Q: The target is a bacterial multi-ubiquitin domain-containing protein.

Target sequence: MPKNHKFKIDNIGYEWPNQFITGKEVREVGPGIPESMDLFLKISGQPGKLVELDERIDLGQPGIEKFYTQESSSDAGNI

Starting minibinder: NNAKKESKKRRIRTIIRLIKRIIRLESILEYYKRLAKEAKDEDDDDFEKRIKRIGKKLEKARQALEKELKELAAQ

In silico complex, binder last:
Amino acid sequence: MPKNHKFKIDNIGYEWPNQFITGKEVREVGPGIPESMDLFLKISGQPGKLVELDERIDLGQPGIEKFYTQESSSDAGNI
Amino acid sequence: NNAKKESKKRRIRTIIRLIKRIIRLESILEYYKRLAKEAKDEDDDDFEKRIKRIGKKLEKARQALEKELKELAAQ
């Protein structure tokens, strides 16, 4: 399947036809990241950054290492 | 009588909180199970550990909800 850009979510590889992808689109490209999980982007030399639904990510930028998910911190049983 | 009413209100709030927690845990578990099906064999161990961890939390939450529902019914 000819796709232009590759990225990983939780070590699972995906491809995307466009240079840009929104947080909403990242959540939907695989099996569906539920609302109860936060989505993060790791760029080389930086701490992981929370990805908002409306945020556009340039998949062509250098240093993108991976996306990953974490159970939401509000869900951590603080309540 | 007011003390009984307030105790019942507190129990209902706890039940709602447990239901919300169960729904969230179920969604996380389902996601990890789907990832495990798509993962190559060498990646499976990490997802299996996550599935087991969430499953234990879910079991605890379900048991807590069952207890609260029985106590509510006895009131």
């Amino acid at each position: 399947m000819p796709k232009n850009h590759k990225f990983k979510i939780d070590n699972i590889g995906y491809e995307w036809p466009n240079q840009f992808i929104t947080g909403k689109e990242v959540r939907e490209v695989g099996p569906g990241i539920p609302e109860s999980m936060d989505l993060f982007l790791k760029i080389s030399g930086q701490p992981g950054k929370l990805v908002e639904l409306d945020e556009r990510i340039d998949l062509g930028q250098p240093g993108i290492e991976k996306f990953y998910t974490q159970e939401s911190s509000s869900d951590a049983g603080n309540i | 009588n007011n003390a009984k009413k307030e105790s019942k209100k507190r129990r209902i709030r706890t039940i709602i909180r447990l239901i919300k927690r169960i729904i969230r845990l179920e969604s996380i578990l389902e996601y990890y199970k789907r990832l495990a099906k798509e993962a190559k064999d060498e990646d499976d161990d990490d997802f299996e550990k996550r599935i087991k961890r969430i499953g234990k939390k879910l079991e605890k939450a379900r048991q807590a909800l069952e207890k609260e529902l029985k106590e509510l019914a006895a009131q």

A: Every structure and binding outcome here comes from prediction, and none from measurement.

Q: The first step makes the swaps S27F and Y32L. Binder Ser27 touches target Pro34 and hydrogen-bonds to Ser36, while binder Tyr32 rests on target Met37 and hydrogen-bonds to Glu71. What happens?

A: The variant ranks lower, so the starting design remains the incumbent. No reliable binding pose emerges. Neither new side chain can make the old hydrogen bond, which may explain the drop, but their effects cannot be separated.

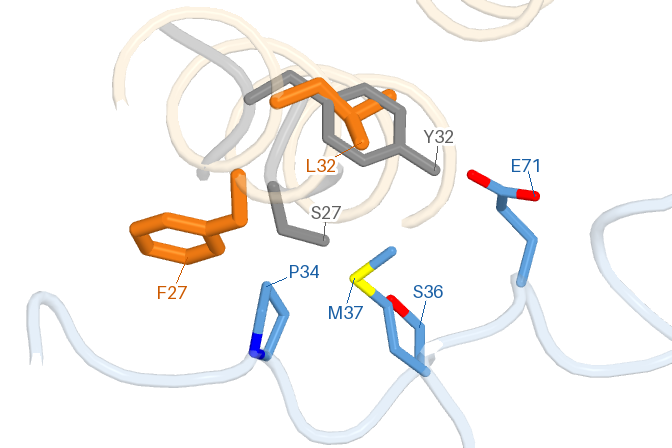
S27F and Y32L near target Pro34, Ser36, Met37 and Glu71, with old side chains gray, new ones orange and target residues blue. Only one of the repeated predictions is pictured each time, with dashes for its possible hydrogen bonds; only those that persist from model to model count as bonds in the text.

Q: What about Y32Q with E38Y? Binder Tyr32 meets target Met37 and Glu71, and binder Glu38 grazes target Ile12, Tyr14 and Pro31.

A: Predicted affinity falls sharply, and the binder's placement is uncertain. Glutamine may be a poor substitute for the ring against target Met37, though the added bulk at 38 could also matter.

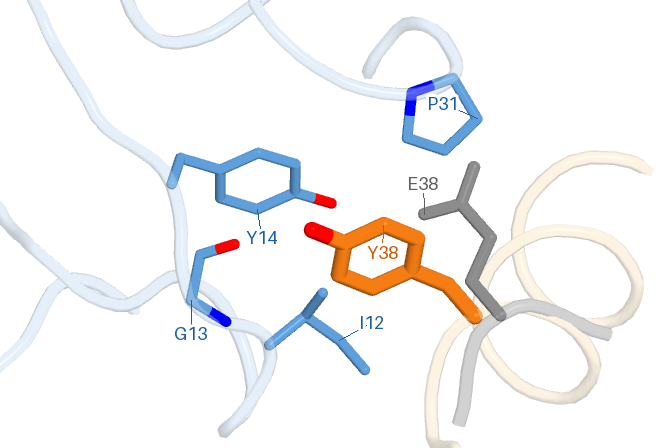
E38Y, overlaid on the earlier pose, near target Ile12, Gly13, Tyr14 and Pro31.

Q: Binder Arg34 lies against target Pro31 and hydrogen-bonds to its backbone, and binder Phe47 touches target Asp10. How do R34L and F47N fare?

A: Together they rank far lower, without a dependable pose. Leucine cannot donate that hydrogen bond and asparagine lacks phenylalanine's broad face, so either loss could be responsible.

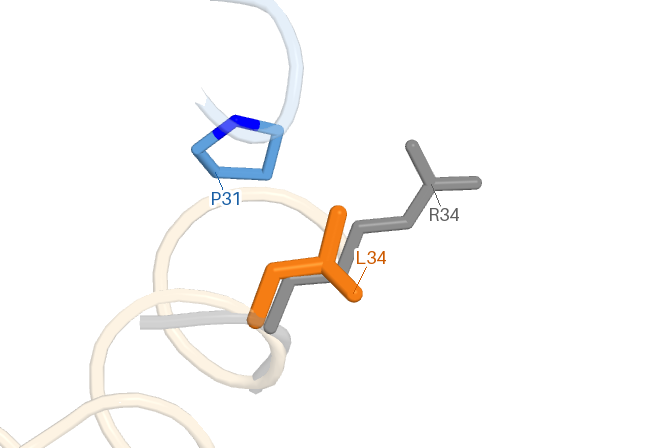
R34L, overlaid on the earlier pose, beside target Pro31.

Q: And R50Y alone? Binder Arg50, on the second helix, only brushes target Asp10.

A: It ranks lower, and the complex is too uncertain to read. So faint a contact explains little, though a positive charge may be useful near the acidic Asp10.

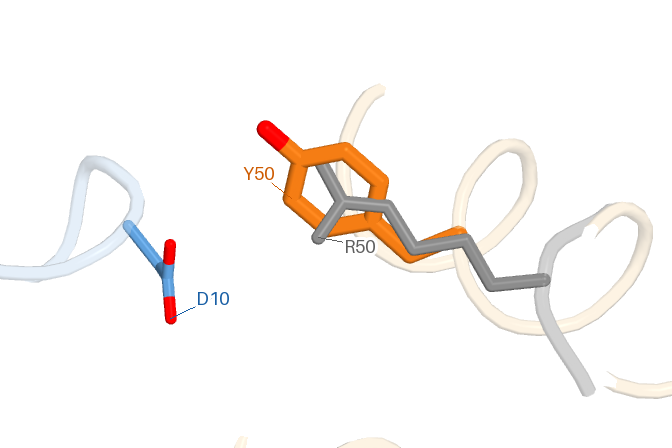
R50Y beside target Asp10.

Q: Next come Y31N and A39P. Binder Tyr31, on the first helix, hydrogen-bonds to target Asp10 and nestles among Pro31, Gly32, Ile33, Pro34, Met37 and Thr69. Ala39, in the binder's loop, has no steady partner.

A: There is a large fall in predicted affinity, with no trustworthy pose. Asparagine is probably too small and polar to cover that largely nonpolar patch. Proline could also distort the loop.

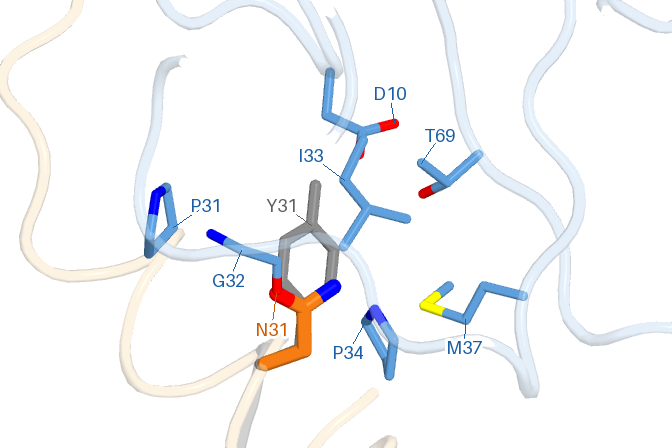
Y31N, overlaid on the earlier pose, among target Asp10, Pro31 through Pro34, Met37 and Thr69.

Q: What does E38L do? Binder Glu38 sits late in the first helix, just within reach of target Ile12, Tyr14 and Pro31.

A: Predicted affinity rises, and this becomes the incumbent. Binder Leu38 settles against target Pro31, while binder Leu35 gives up its own contact with that proline. A nonpolar side chain plausibly suits the proline ring better than a charged carboxylate does.

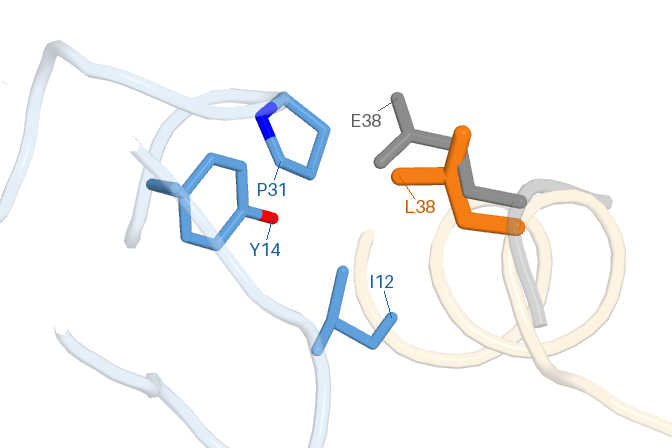
E38L near target Ile12, Tyr14 and Pro31.

Q: With Leu38 in place, how about S27W and L35I? Binder Ser27 meets target Pro34 and Ser36, and binder Leu35 rests on target Asp10 and Ile12.

A: That pair ranks lower. Binder Trp27 still touches target Pro34 but loses the hydrogen bond to Ser36, and binder Ile35 trades target Ile12 for Pro31. Binder Arg24 also stops packing against target Asp75, and binder Tyr32 loses its bond to target Glu71. The new shapes may nudge the helix away from its polar partners.

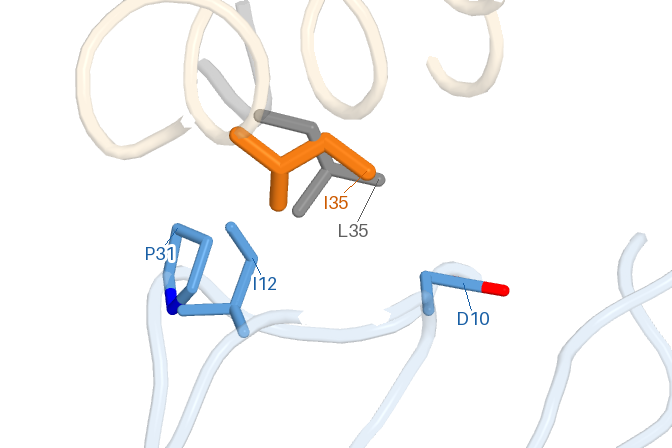
L35I near target Asp10, Ile12 and Pro31.

Q: The next step combines R24S and Y31V. Binder Arg24 touches target Ser36 and forms a salt bridge with Asp75, and binder Tyr31 covers the target patch around Pro34.

A: It ranks far below the incumbent and yields no convincing pose. Serine cannot form the salt bridge, and valine is both smaller than tyrosine and less suited to a helix. Both swaps may contribute.

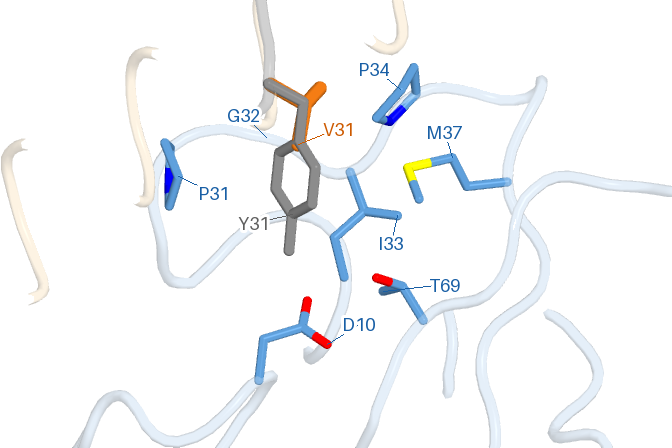
Y31V, overlaid on the earlier pose, among target Asp10, Pro31 through Pro34, Met37 and Thr69.

Q: What comes of I28Y and L35W? Binder Ile28 fits against target Ser36, Met37 and Glu71, and binder Leu35 against target Asp10 and Ile12.

A: Predicted affinity falls steeply. The new contacts are unresolved, but large rings may crowd places where smaller aliphatic side chains fit.

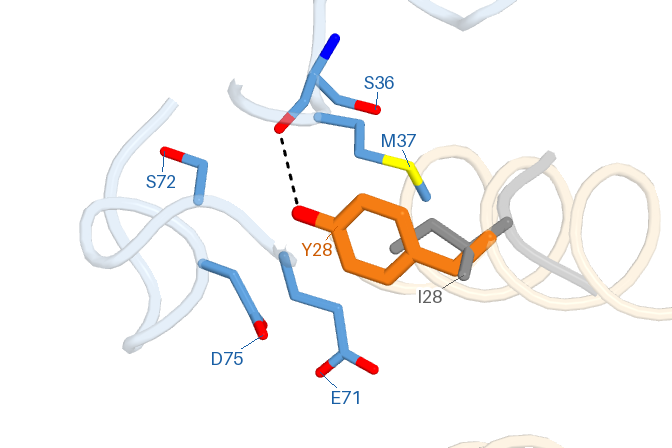
I28Y near target Ser36, Met37, Glu71, Ser72 and Asp75.

Q: And Y31F with F47L? Binder Tyr31 covers its patch and hydrogen-bonds to target Asp10, which binder Phe47 also touches.

A: The ranking is essentially unchanged, so the incumbent stays. Binder Phe31 keeps all the ring's packing without the hydrogen bond, and binder Leu47 has no steady target contact. This suggests that the ring at 31 matters more than its hydroxyl, and that Phe47 is replaceable here.

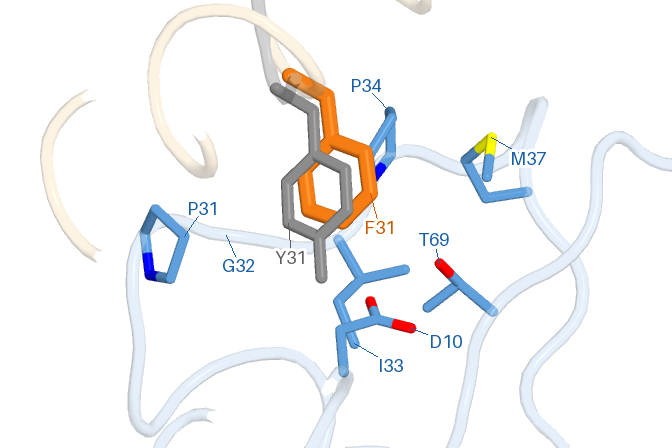
Y31F among target Asp10, Pro31 through Pro34, Met37 and Thr69.

Q: How about R21M and Y31H? Binder Arg21 skims target Gly77 and Ile79, and binder Tyr31 has the same partners as before.

A: This variant ranks much lower, and its pose is unreliable. Histidine is aromatic, but perhaps too small and polar for the patch. An effect of R21M cannot be excluded.

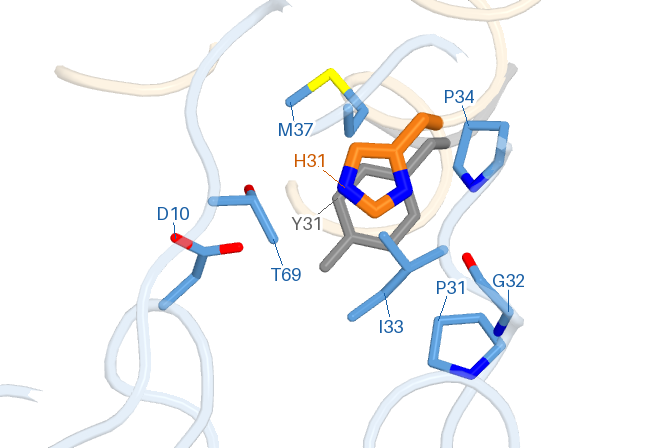
Y31H among target Asp10, Pro31 through Pro34, Met37 and Thr69.

Q: Now I28N and Y31W, replacing the binder's isoleucine at target Ser36, Met37 and Glu71, and its tyrosine on the neighboring patch?

A: Predicted affinity falls a long way. Binder Trp31 still covers the patch but hydrogen-bonds to target Thr69 instead of Asp10. Binder Asn28 gains a hydrogen bond to target Ser36, as does binder Asp43 to target Asn11. However, binder Tyr32 loses its bond to target Glu71, and binder Arg24 its packing against target Asp75. The new bonds apparently fail to offset a disturbed fit or the cost of burying a polar group at 28.

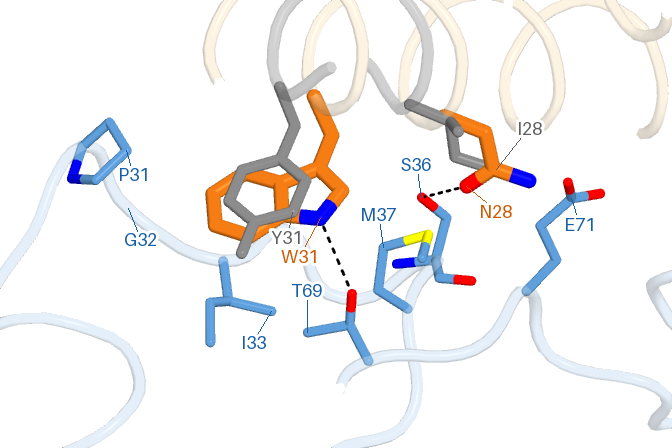
Y31W and I28N near target Pro31 through Ile33, Ser36, Met37, Thr69 and Glu71.

Q: What does R24Y do alone, given binder Arg24's contact with target Ser36 and salt bridge to Asp75?

A: It ranks about level and is not kept. Binder Tyr24 lies against both residues and hydrogen-bonds to the backbone of target Ser72, which may make up for the missing salt bridge.

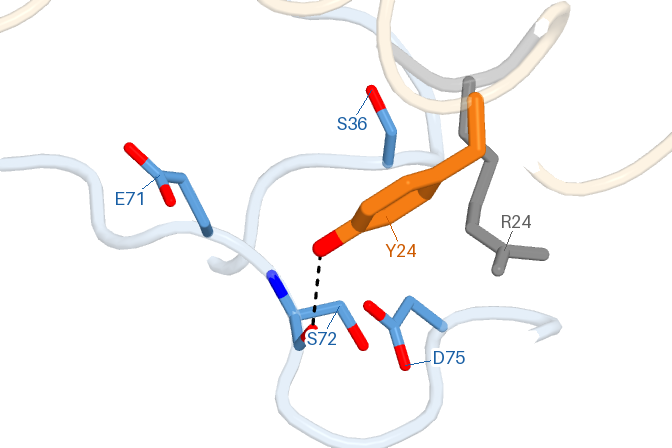
R24Y near target Ser36, Glu71, Ser72 and Asp75.

Q: Next are Y32Q and R53L. Binder Tyr32 touches target Met37 and hydrogen-bonds to Glu71, which also forms a salt bridge with binder Arg53.

A: The result ranks lower. Binder Gln32 only grazes target Met37 and Thr69, and binder Leu53 finds no steady partner. Binder Leu35 regains target Pro31, but binder Tyr31 slips off target Thr69. Weaker packing and lost partners for Glu71 are both plausible causes.

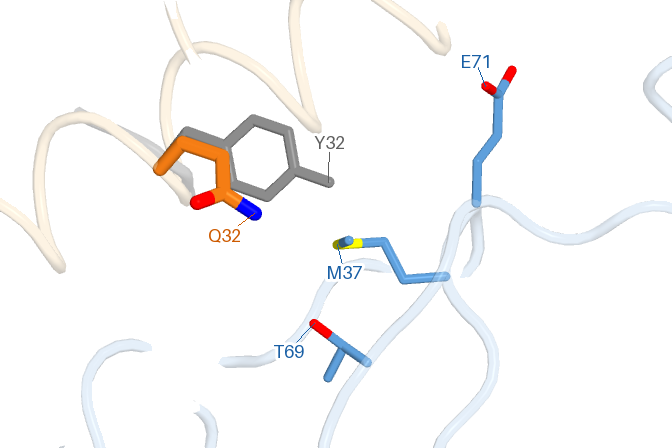
Y32Q near target Met37, Thr69 and Glu71.

Q: And Y32V by itself, replacing that same ring beside target Met37 and Glu71?

A: Predicted affinity falls heavily. Binder Val32 makes no lasting contact, and binder Tyr31 again loses target Thr69. Binder Arg50 gains a salt bridge to target Asp10 and a hydrogen bond to Thr69, without rescuing the design. This swap isolates the value of Tyr32, which probably lies in reaching both Met37 and Glu71.

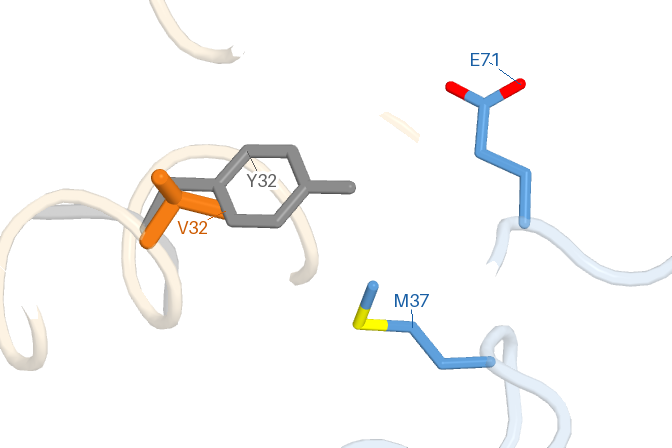
Y32V near target Met37 and Glu71.

Q: What about K9A and D44K? Neither Lys9 on the binder's first helix nor Asp44 on its second steadily touches the target.

A: The pair ranks higher, and both swaps join Leu38 in the incumbent. Neither new residue has a steady target contact, so contacts do not explain the gain. Alanine's preference for helices or a changed charge distribution might contribute.

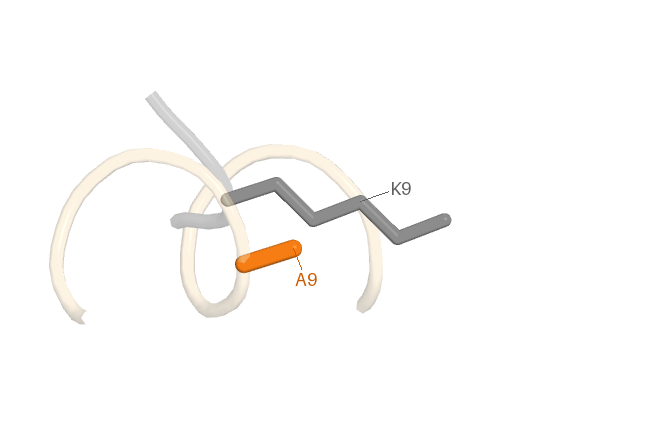
K9A, with no target residue close enough to be drawn.

Q: How does R34K fare, where binder Arg34 leans on target Pro31 and hydrogen-bonds to its backbone?

A: Predicted affinity holds roughly steady, and the incumbent keeps arginine. Binder Lys34 retains the packing without the hydrogen bond, suggesting that a long, positively charged side chain is enough.

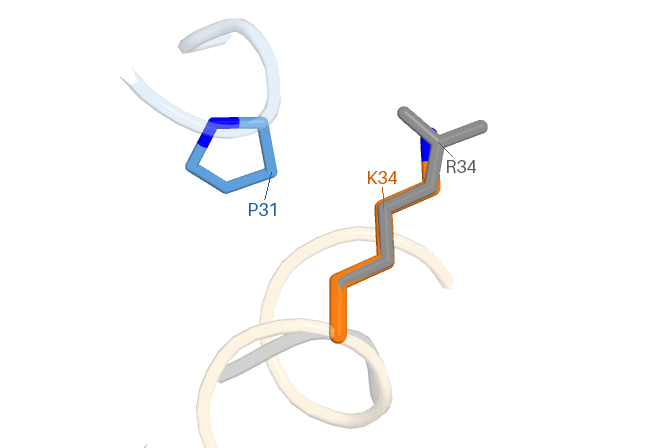
R34K beside target Pro31.

Q: Then I28L with Y31I? Binder Ile28 now touches target Ser36 and Glu71, while binder Tyr31 still covers its patch and bonds to target Asp10.

A: They rank far lower, with no credible pose. Isoleucine is nonpolar but probably cannot mimic a flat ring, and the altered branching at 28 may add to the cost.

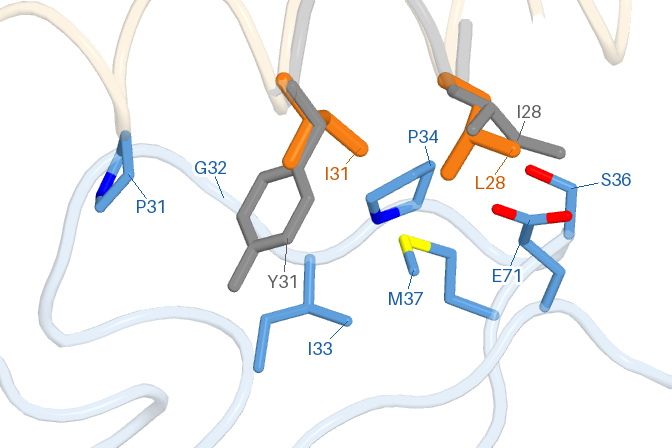
Y31I and I28L, overlaid on the earlier pose, near target Pro31 through Pro34, Ser36, Met37 and Glu71.

Q: What happens with L35A and A36K? Binder Leu35 rests on target Asp10 and Ile12, and binder Ala36 has no steady partner.

A: Predicted affinity rises, and both swaps enter the incumbent. Binder Ala35 only brushes target Ile12 and Pro31, and binder Lys36 makes no steady contact. Elsewhere, binder Ile28 regains target Met37, and binder Ala39 and Phe47 both reach target Ile12. A smaller residue at 35 may let its neighbors settle closer, though Lys36 could share the credit.

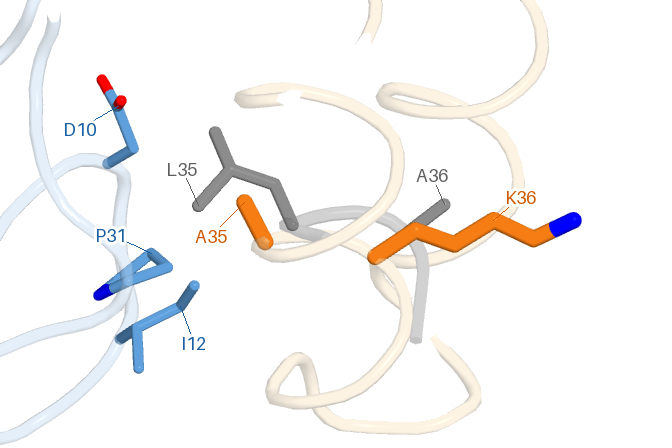
L35A and A36K, with target Asp10, Ile12 and Pro31.

Q: Which design comes out best overall?

A: The one carrying K9A, L35A, A36K, E38L and D44K ranks far higher than the start, and its interface is confidently predicted.

Its sequence is: NNAKKESKARRIRTIIRLIKRIIRLESILEYYKRAKKLAKDEDKDDFEKRIKRIGKKLEKARQALEKELKELAAQ

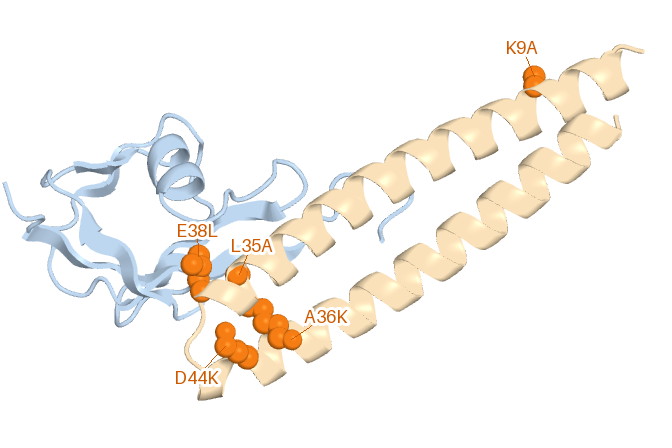
The whole final complex, with the target pale blue, the binder pale orange and side chains that differ from the start as orange spheres.

Q: So what does this target want from a binder?

A: The predictions favor a helix presenting two adjacent aromatic rings. Binder position 31 suits tyrosine or phenylalanine, lying against target Pro31 through Pro34, Met37 and Thr69. Position 32 favors tyrosine, which spans target Met37 and Glu71. Around them, the best design keeps binder Ser27 bonded to target Ser36, binder Ile28 against target Met37, and binder Arg53 paired with target Glu71, although none of these three is tested alone.

Near target Pro31 and Ile12, the predictions favor leucine at binder position 38, and alanine at 35 together with lysine at 36. Binder Ala9 and Lys44 help as a pair, for unclear reasons. There is some freedom at 24, which accepts arginine or tyrosine, and at 34, which accepts arginine or lysine.

The predictions disfavor valine at 32 and tyrosine in place of binder Arg50. Paired swaps also argue, less directly, against bulky rings at 27, 28 and 35, and against nonaromatic residues, histidine or tryptophan at 31. Extra hydrogen bonds elsewhere appear to be a poor trade for disturbing the fit of the two central rings.